# Nanobody replacements against a Lactobacillales excisionase

Target excisionase: MQIEIKEKVDTGIWYRQISLTELFVGLSLATIKKYTTEMENLPQFQKGVLKPGHSITLVNYDTFLKFLVWKEENKYRR

Starting nanobody (numbered sequentially, not by an antibody scheme): QVQLQESGGGSVQAGGSLRLSCVASGSTSNIISMDWYRQAPGKQRELVAGINSDGRTNYGDFVKGRFTISRDNAKNTVYLQMDSLKPEDTAVYYCAALSALNRGGYILYWGHGTQVTVSS

The predicted pose of the binder on its target:
């Protein structure tokens, strides 16, 4: 996959966690919340999670996709 | 499409006050909120305060009434009044604007940040 940086590193489309369930039909909200917590604990993915307050979590779409690829690559390391 | 310019940072003694400003320009009509975040060295960026297009505000737990966010719609400017400053408030403060897309989702714009240093 080629990745083009159009502006700054933090550019890209952000979604609420519930909206990701509509974009990734096979992922439940519970799974997305679990993945978001995992992303927050990893330096390479943590910038793709923002919490602007009042229990709202925004997730960067491109970073989430990279996390899914990374997670598939790492499922046999545990 | 949205540019953000911060100002008002600087050095101050503990207990003092600073007022930060952020001016938004460009395609501002779809902005649904403007926020202040901060980041200290070695820590994650965290929400300080936000104000949405309806004027509702929210604050990070650590603010505890010490900071006040406000907006001047005529100037596309948000302000952060920071009172009772503590050394732990030392950080780079970033203005952010959240702009809604027609198909759902958001674009997040960031300013360059302004340094706030609070000496004990």
């Amino acid at each position: 996959m080629q990745i083009e940086i159009k502006e700054k590193v933090d550019t890209g489309i952000w979604y609420r966690q519930i909206s990701l369930t509509e974009l990734f039909v096979g992922l439940s909200l519970a799974t997305i919340k679990k993945y978001t917590t995992e992303m927050e604990n990893l330096p390479q993915f943590q910038k793709g999670v923002l919490k602007p307050g009042h229990s709202i979590t925004l997730v960067n779409y491109d970073t989430f996709l990279k996390f899914l690829v990374w997670k598939e690559e790492n499922k046999y390391r545990r | 499409q949205v540019q953000l310019q911060e100002s008002g940072g600087g050095s101050v003694q503990a207990g003092g006050s600073l007022r930060l400003s952020c001016v938004a320009s460009g395609s501002t009509s779809n902005i649904i909120s403007m926020d202040w975040y901060r980041q200290a060295p070695g820590k994650q960026r965290e929400l300080v305060a936000g104000i949405n297009s309806d004027g509702r505000t929210n604050y990070g737990d650590f603010v505890k009434g010490r900071f006040t966010i406000s907006r001047d719609n005529a100037k596309n400017t948000v302000y952060l009044q920071m009172d009772s400053l503590k050394p732990e408030d030392t950080a780079v403060y970033y203005c952010a604007a959240l702009s809604a897309l027609n198909r759902g989702g958001y674009i997040l714009y960031w300013g360059h940040g302004t340094q706030v240093t609070v000496s004990s």

All structures and outcomes here come from computational prediction, not measurement.

## Mutant 1: Y106R/L108K

With Y106R/L108K in CDR3, predicted binding drops below that of the starting nanobody, our parent sequence until something beats it. Tyr106 pairs backbones with target Trp14 and packs against Trp14 and Leu58, while Leu108 contacts target Trp14 and Leu50. The mutant has no reliable pose, plausibly because two positive charges suit this hydrophobic patch poorly.

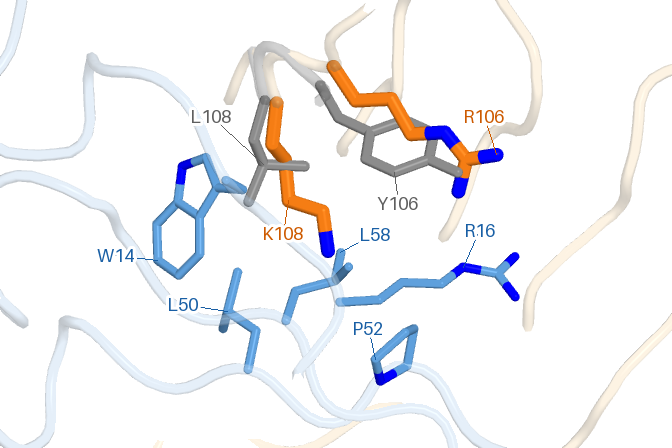
Y106R/L108K overlaid near target Trp14, Leu50 and Leu58, with old side chains gray, new ones orange and target residues blue. In every panel, a dashed line is a polar contact in that particular model; the text counts only contacts that most of the models share.

## Mutant 2: L98M/L108Y

L98M/L108Y, also in CDR3, is predicted to disfavor binding. The original leucines cover target Leu58, Trp14 and Leu50, and without them the nanobody finds no convincing placement. Both newcomers can pack against hydrophobic groups, so shape may be the problem.

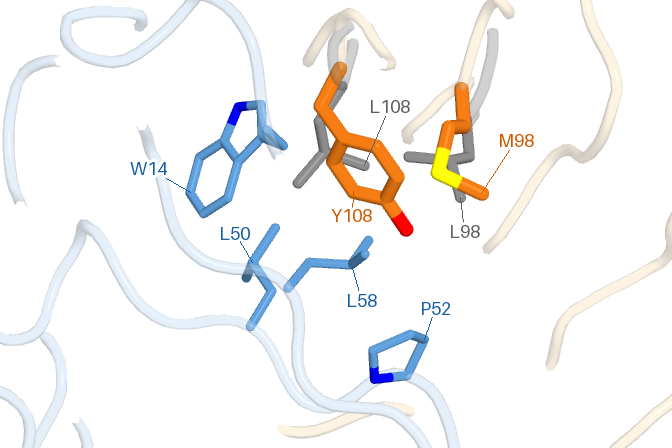
L98M/L108Y with target Trp14, Leu50, Pro52 and Leu58.

## Mutant 3: I32V/R103G

One would expect I32V/R103G to bind more tightly, and it becomes the parent sequence. Neither position, in CDR1 and CDR3 respectively, holds a steady target contact before or after. Binder Asn52 gains a hydrogen bond to target His54, so the benefit may be indirect, and neither replacement can take sole credit.

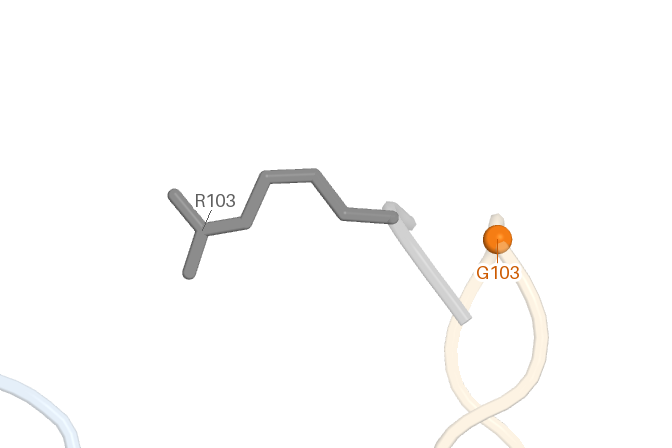
R103G, with no target residue close enough to draw.

## Mutant 4: G104N/Y106V

The model says G104N/Y106V greatly weakens the interface. In CDR3, Gly104 only grazes target Tyr15 and Ser19, whereas Tyr106 lies against Trp14, Arg16 and Leu58 and hydrogen-bonds to Trp14 and Arg16. No dependable pose remains. Losing the ring is the likelier cause, though this pair cannot establish that.

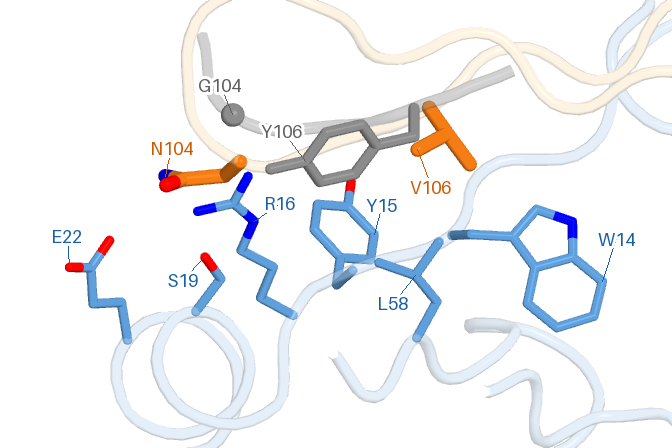
G104N/Y106V with target Trp14, Tyr15, Arg16, Ser19 and Leu58.

## Mutant 5: S33D/R56K

S33D/R56K leaves predicted binding flat and is not kept. Position 33 in CDR1 makes no steady contact as either residue. In CDR2, target His54 loses its hydrogen bonds to the Arg56 backbone and to Asn52, which suggests that both are dispensable.

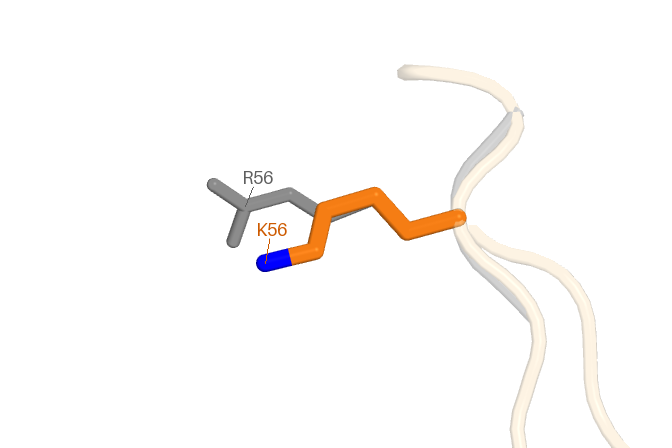
R56K in overlay, with no target residue close enough to draw.

## Mutant 6: T57Y/L98M

T57Y/L98M disfavors binding in the prediction. Thr57 in CDR2 brushes target His54, but tyrosine makes no steady contact, and Met98 barely reaches the target Leu58 that leucine packs against. Binder Asn52 and Asn58 also lose contacts with target His54 and Gly53, respectively. Methionine may fit poorly at 98, although both of its appearances involve a second replacement.

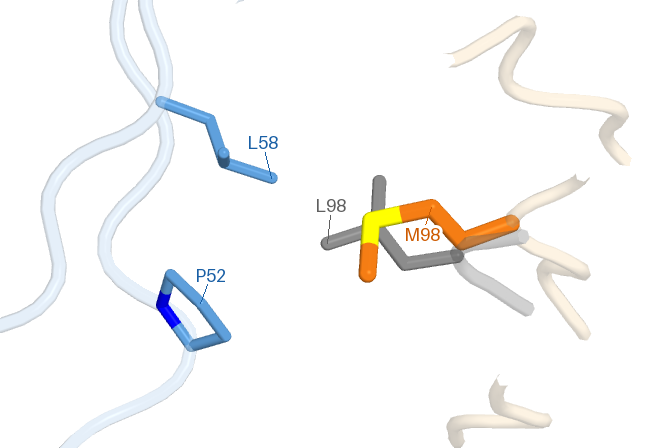
L98M with target Pro52 and Leu58.

## Mutant 7: S33I/L108P

S33I/L108P should bind more tightly, according to the model, and is carried forward. Ile33 lightly touches target Pro52 and Ile56, where serine had no steady contact, and Pro108 preserves the packing on Trp14 and Leu50. Framework Trp110 now reaches target Leu50 too, while the bond from binder Asn52 to His54 disappears. Extra hydrophobic coverage or a stiffer CDR3 could explain the gain.

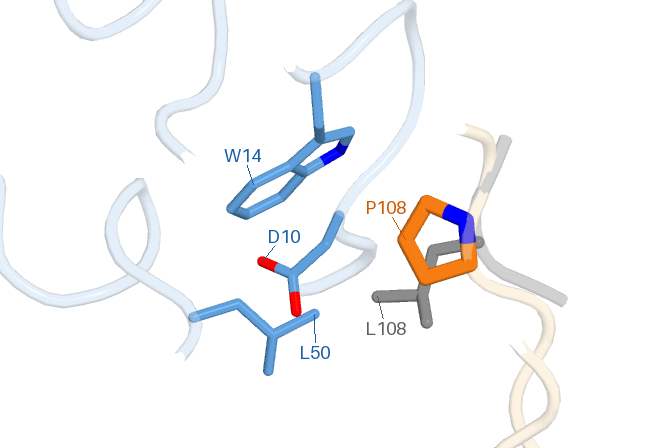
L108P with target Asp10, Trp14 and Leu50.

## Mutant 8: Y106E

Y106E sharply weakens the modelled interface, leaving no trustworthy pose. This lone replacement shows that the tyrosine matters. Glutamate could in principle keep the backbone bond to target Trp14 and pair with Arg16, but it lacks the ring that packs against Arg16 and Leu58.

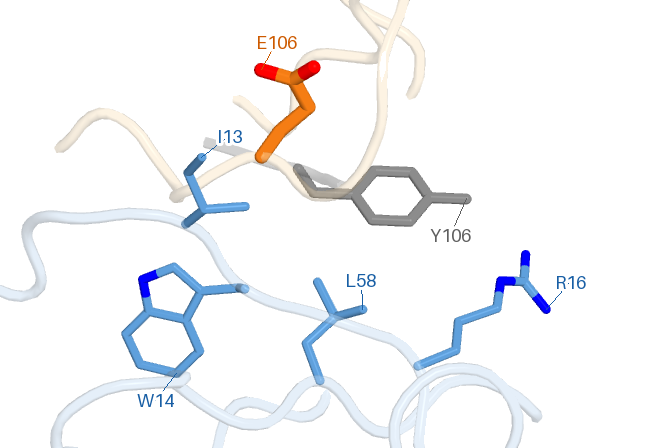
Y106E overlaid near target Ile13, Trp14, Arg16 and Leu58.

## Mutant 9: N58D

N58D in CDR2 raises predicted binding and joins the parent sequence. Asparagine packs only on target His54, while aspartate also packs on Gly53 and hydrogen-bonds to the His54 backbone. The backbone bond from binder Arg56 to His54 returns as well. A carboxylate is a good acceptor for a backbone NH, which probably helps anchor this target loop.

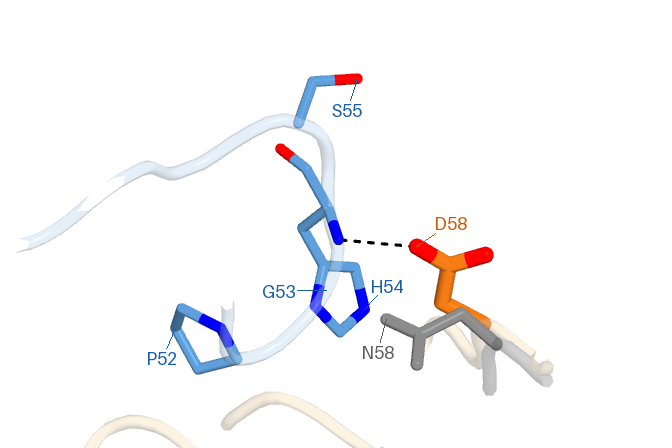
N58D with target Pro52, Gly53, His54 and Ser55.

## Mutant 10: D58S/I107A

D58S/I107A is expected to disfavor binding strongly, and the pose becomes uncertain. Ile107 in CDR3 only skims target Gly12, whereas Asp58 holds Gly53 and His54. Serine may be too short to do that job, though the alanine could also contribute.

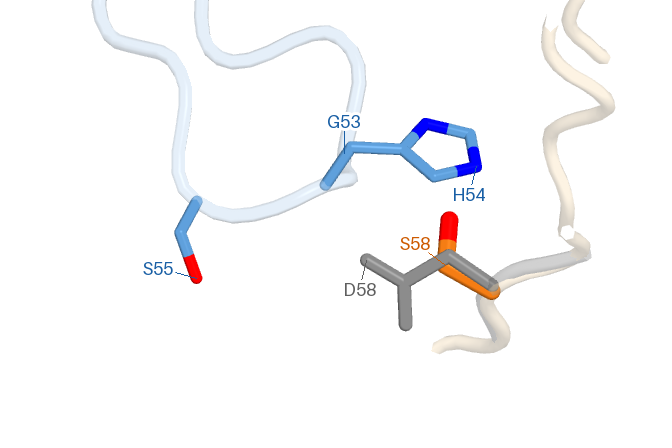
D58S overlaid near target Gly53, His54 and Ser55.

## Mutant 11: D58N/G104L

One would expect D58N/G104L to bind more weakly. Asn58 still packs on the target loop and hydrogen-bonds to His54, and Leu104 packs on target Tyr15, Ser19, Glu22 and Leu23, well beyond glycine's light touch. However, binder Arg56 and Tyr106 lose their hydrogen bonds to target His54 and Arg16. The added packing does not rescue the mutant, and the drop fits the earlier preference for aspartate.

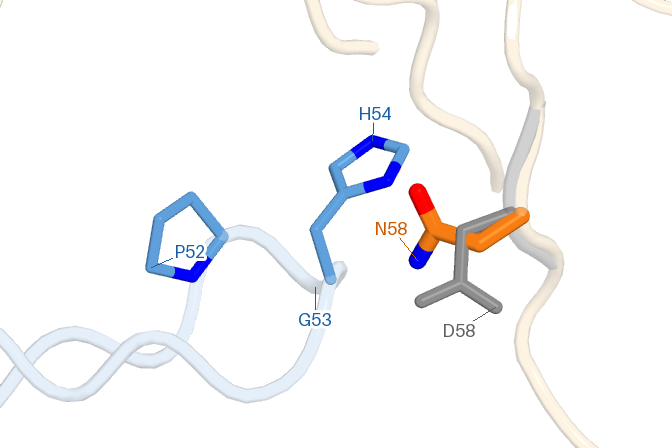
D58N in overlay with target Pro52, Gly53 and His54.

## Mutant 12: N52T/R56S/N102P

The model says N52T/R56S/N102P leaves the interface about as strong, so the parent sequence stands. Thr52 packs on target His54, which asparagine only brushes. Ser56 keeps the bond to His54, understandably, since it comes from the binder's backbone. Position 102 in CDR3 makes no steady contact either way.

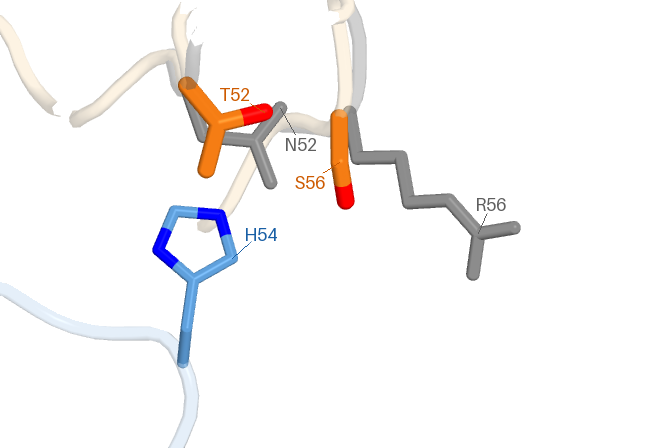
N52T/R56S with target His54.

## Mutant 13: I33L/D35E/D58G

With I33L/D35E/D58G, predicted binding falls steeply and no credible pose emerges. Ile33 and Asp35 of CDR1 both rest on target Pro52, and glycine removes the side chain that holds Gly53 and His54. All three replacements disturb contacts with one target loop, so the blame cannot be apportioned.

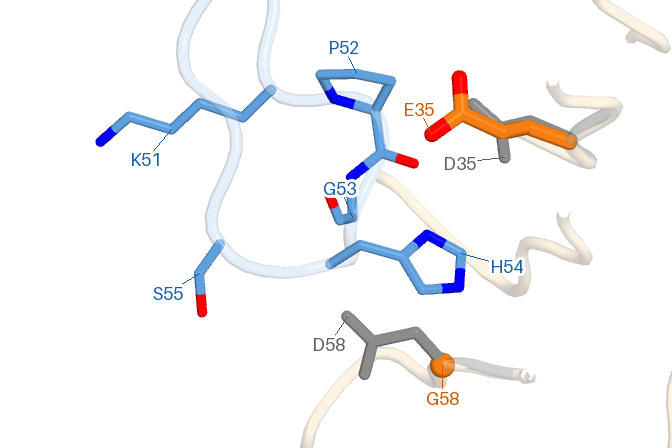
D35E/D58G overlaid near target Lys51 through Ser55.

## Mutant 14: G104S/P108V

G104S/P108V has a neutral predicted influence on binding and is set aside. Serine, like glycine, only grazes the target, and Val108 covers target Trp14 and Leu50 as proline does. Binder Tyr106 gains packing on Trp14, while framework Gln44 trades its hydrogen bond to target Gln46 for packing. Position 108 seems to accept more than one compact hydrophobic residue.

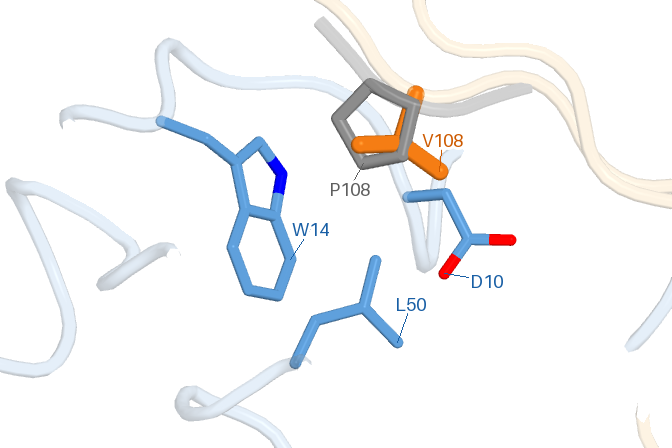
P108V in overlay with target Asp10, Trp14 and Leu50.

## Mutant 15: G105D/I107Y

G105D/I107Y is expected to bind far more weakly. Gly105 sits lightly against target Ile13, Trp14 and Tyr15, and Ile107 skims Gly12. The mutant cannot be placed with confidence, perhaps because larger residues on both sides of binder Tyr106 disrupt its pairing with the target strand.

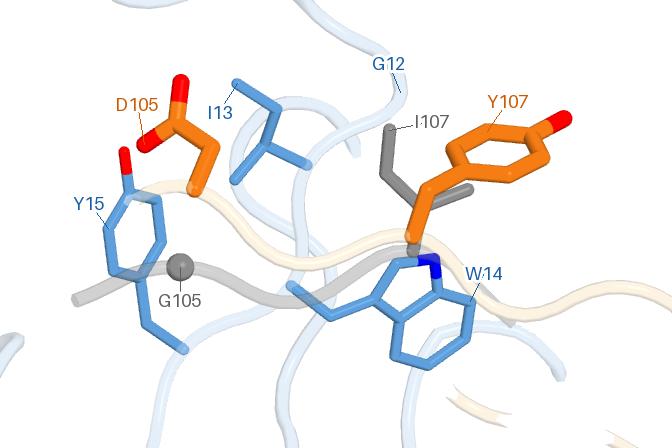
G105D/I107Y overlaid near target Gly12 through Tyr15.

## Mutant 16: G105A

G105A, the model says, weakens the interface severely. The new methyl group packs on target Tyr15, and binder Leu98 picks up target Pro52. But binder Arg56 loses its bond to His54, Asp58 its packing on His54, and Pro108 its packing on Leu50. Such scattered losses suggest that glycine provides clearance or a backbone conformation needed to seat the whole nanobody.

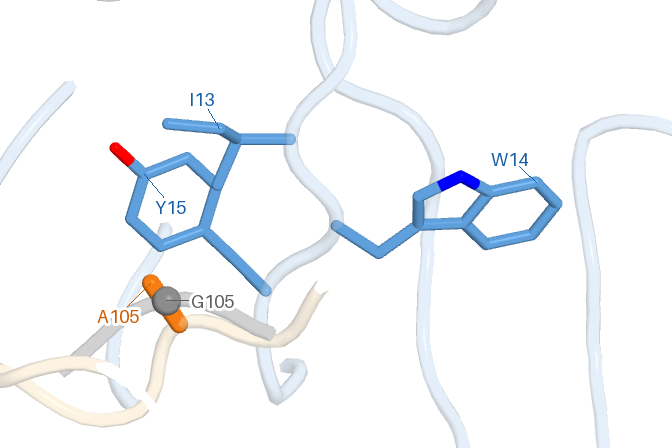
G105A with target Ile13, Trp14 and Tyr15.

## Mutant 17: N52T

N52T alone leaves predicted binding level and is not adopted. Threonine again packs on target His54 more fully than asparagine, and binder Tyr106 gains packing on target Arg16. The backbone bond from binder Arg56 to His54 is lost, so these changes may cancel.

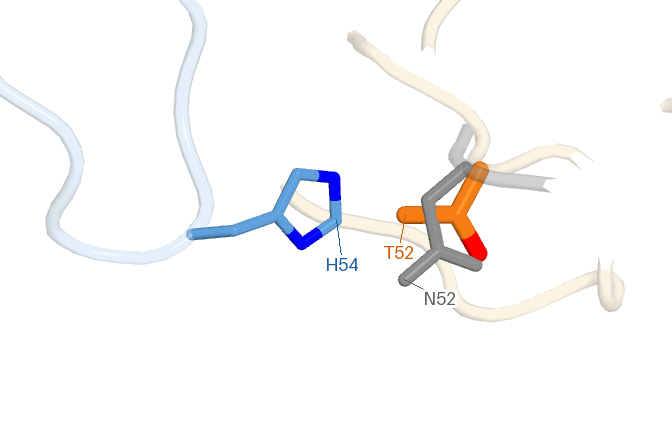
N52T with target His54.

## Mutant 18: I51N/Y106Q

I51N/Y106Q heavily disfavors binding in the model and gives no reliable pose. Ile51 in CDR2 hardly contacts target His54, though a polar residue there could unsettle the nanobody itself. Glutamine at 106 can hydrogen-bond but has no ring to lay on target Leu58, which fits the other losses at this position.

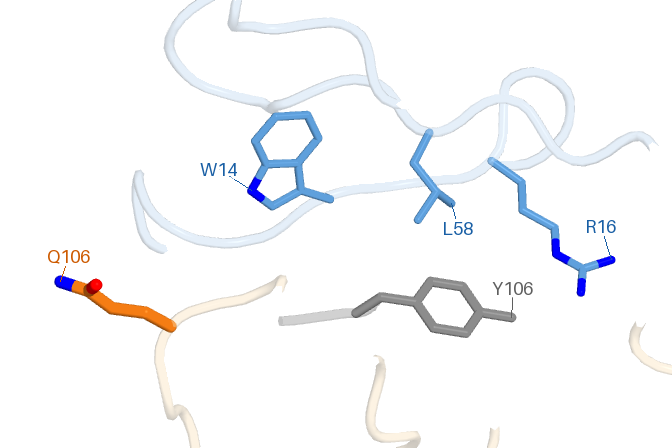
Y106Q overlaid near target Trp14, Arg16 and Leu58.

## Mutant 19: N52T/R56S/L98V

One would expect N52T/R56S/L98V to bind more tightly, and it replaces the parent sequence. Thr52 packs on target His54, Ser56 retains the backbone bond, Val98 takes over leucine's contact with target Leu58, and Tyr106 gains packing on Arg16. The two CDR2 replacements were neutral in mutant 12, which points toward valine, but that mutant also carried N102P, so the credit is uncertain.

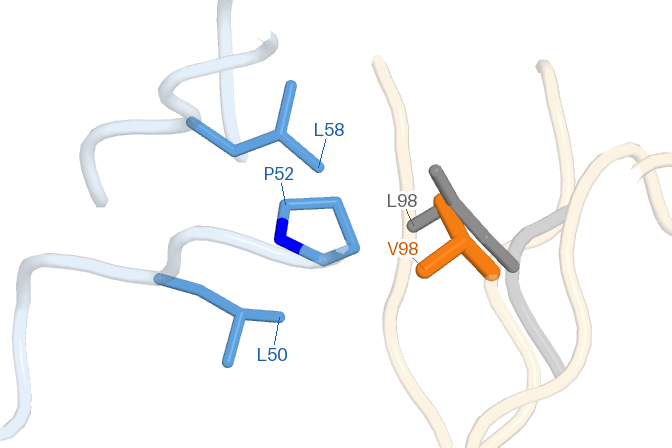
L98V with target Leu50, Pro52 and Leu58.

## What this target wants from a binder

The best design is mutant 19, which carries I32V/S33I/N52T/R56S/N58D/L98V/R103G/L108P. It is predicted to bind far better than the starting nanobody, with a confidently modelled interface.

Final sequence: QVQLQESGGGSVQAGGSLRLSCVASGSTSNIVIMDWYRQAPGKQRELVAGITSDGSTDYGDFVKGRFTISRDNAKNTVYLQMDSLKPEDTAVYYCAAVSALNGGGYIPYWGHGTQVTVSS

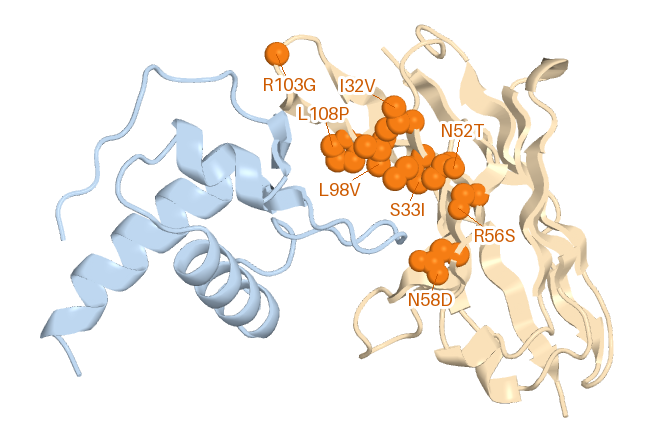
The final complex, with the target pale blue, the binder pale orange and side chains that differ from the start as orange spheres.

Along the target strands, the predictions favor glycine at binder position 105 and tyrosine at 106, which pairs backbones with Trp14 and packs on Trp14, Arg16 and Leu58. They favor compact hydrophobic residues nearby: valine or leucine at 98 against target Leu58, and proline or valine at 108 against Trp14 and Leu50. Binder Leu101 adds packing on target Ile13.

On the target loop from Leu50 to His54, the predictions favor Asp58 bonded to the His54 backbone, with binder Thr52 and the Ser56 backbone also meeting His54. Binder Ile33, Asp35 and Leu47 surround target Pro52, while framework Tyr37 and Trp110 cover Leu50, with Tyr37 also bonding to the Lys51 backbone.

The clearest things to avoid, by these predictions, are adding a side chain at 105, removing the ring at 106 and giving up Asp58. Methionine at 98 and lysine or tyrosine at 108 also look unfavorable, although they appear only in combinations.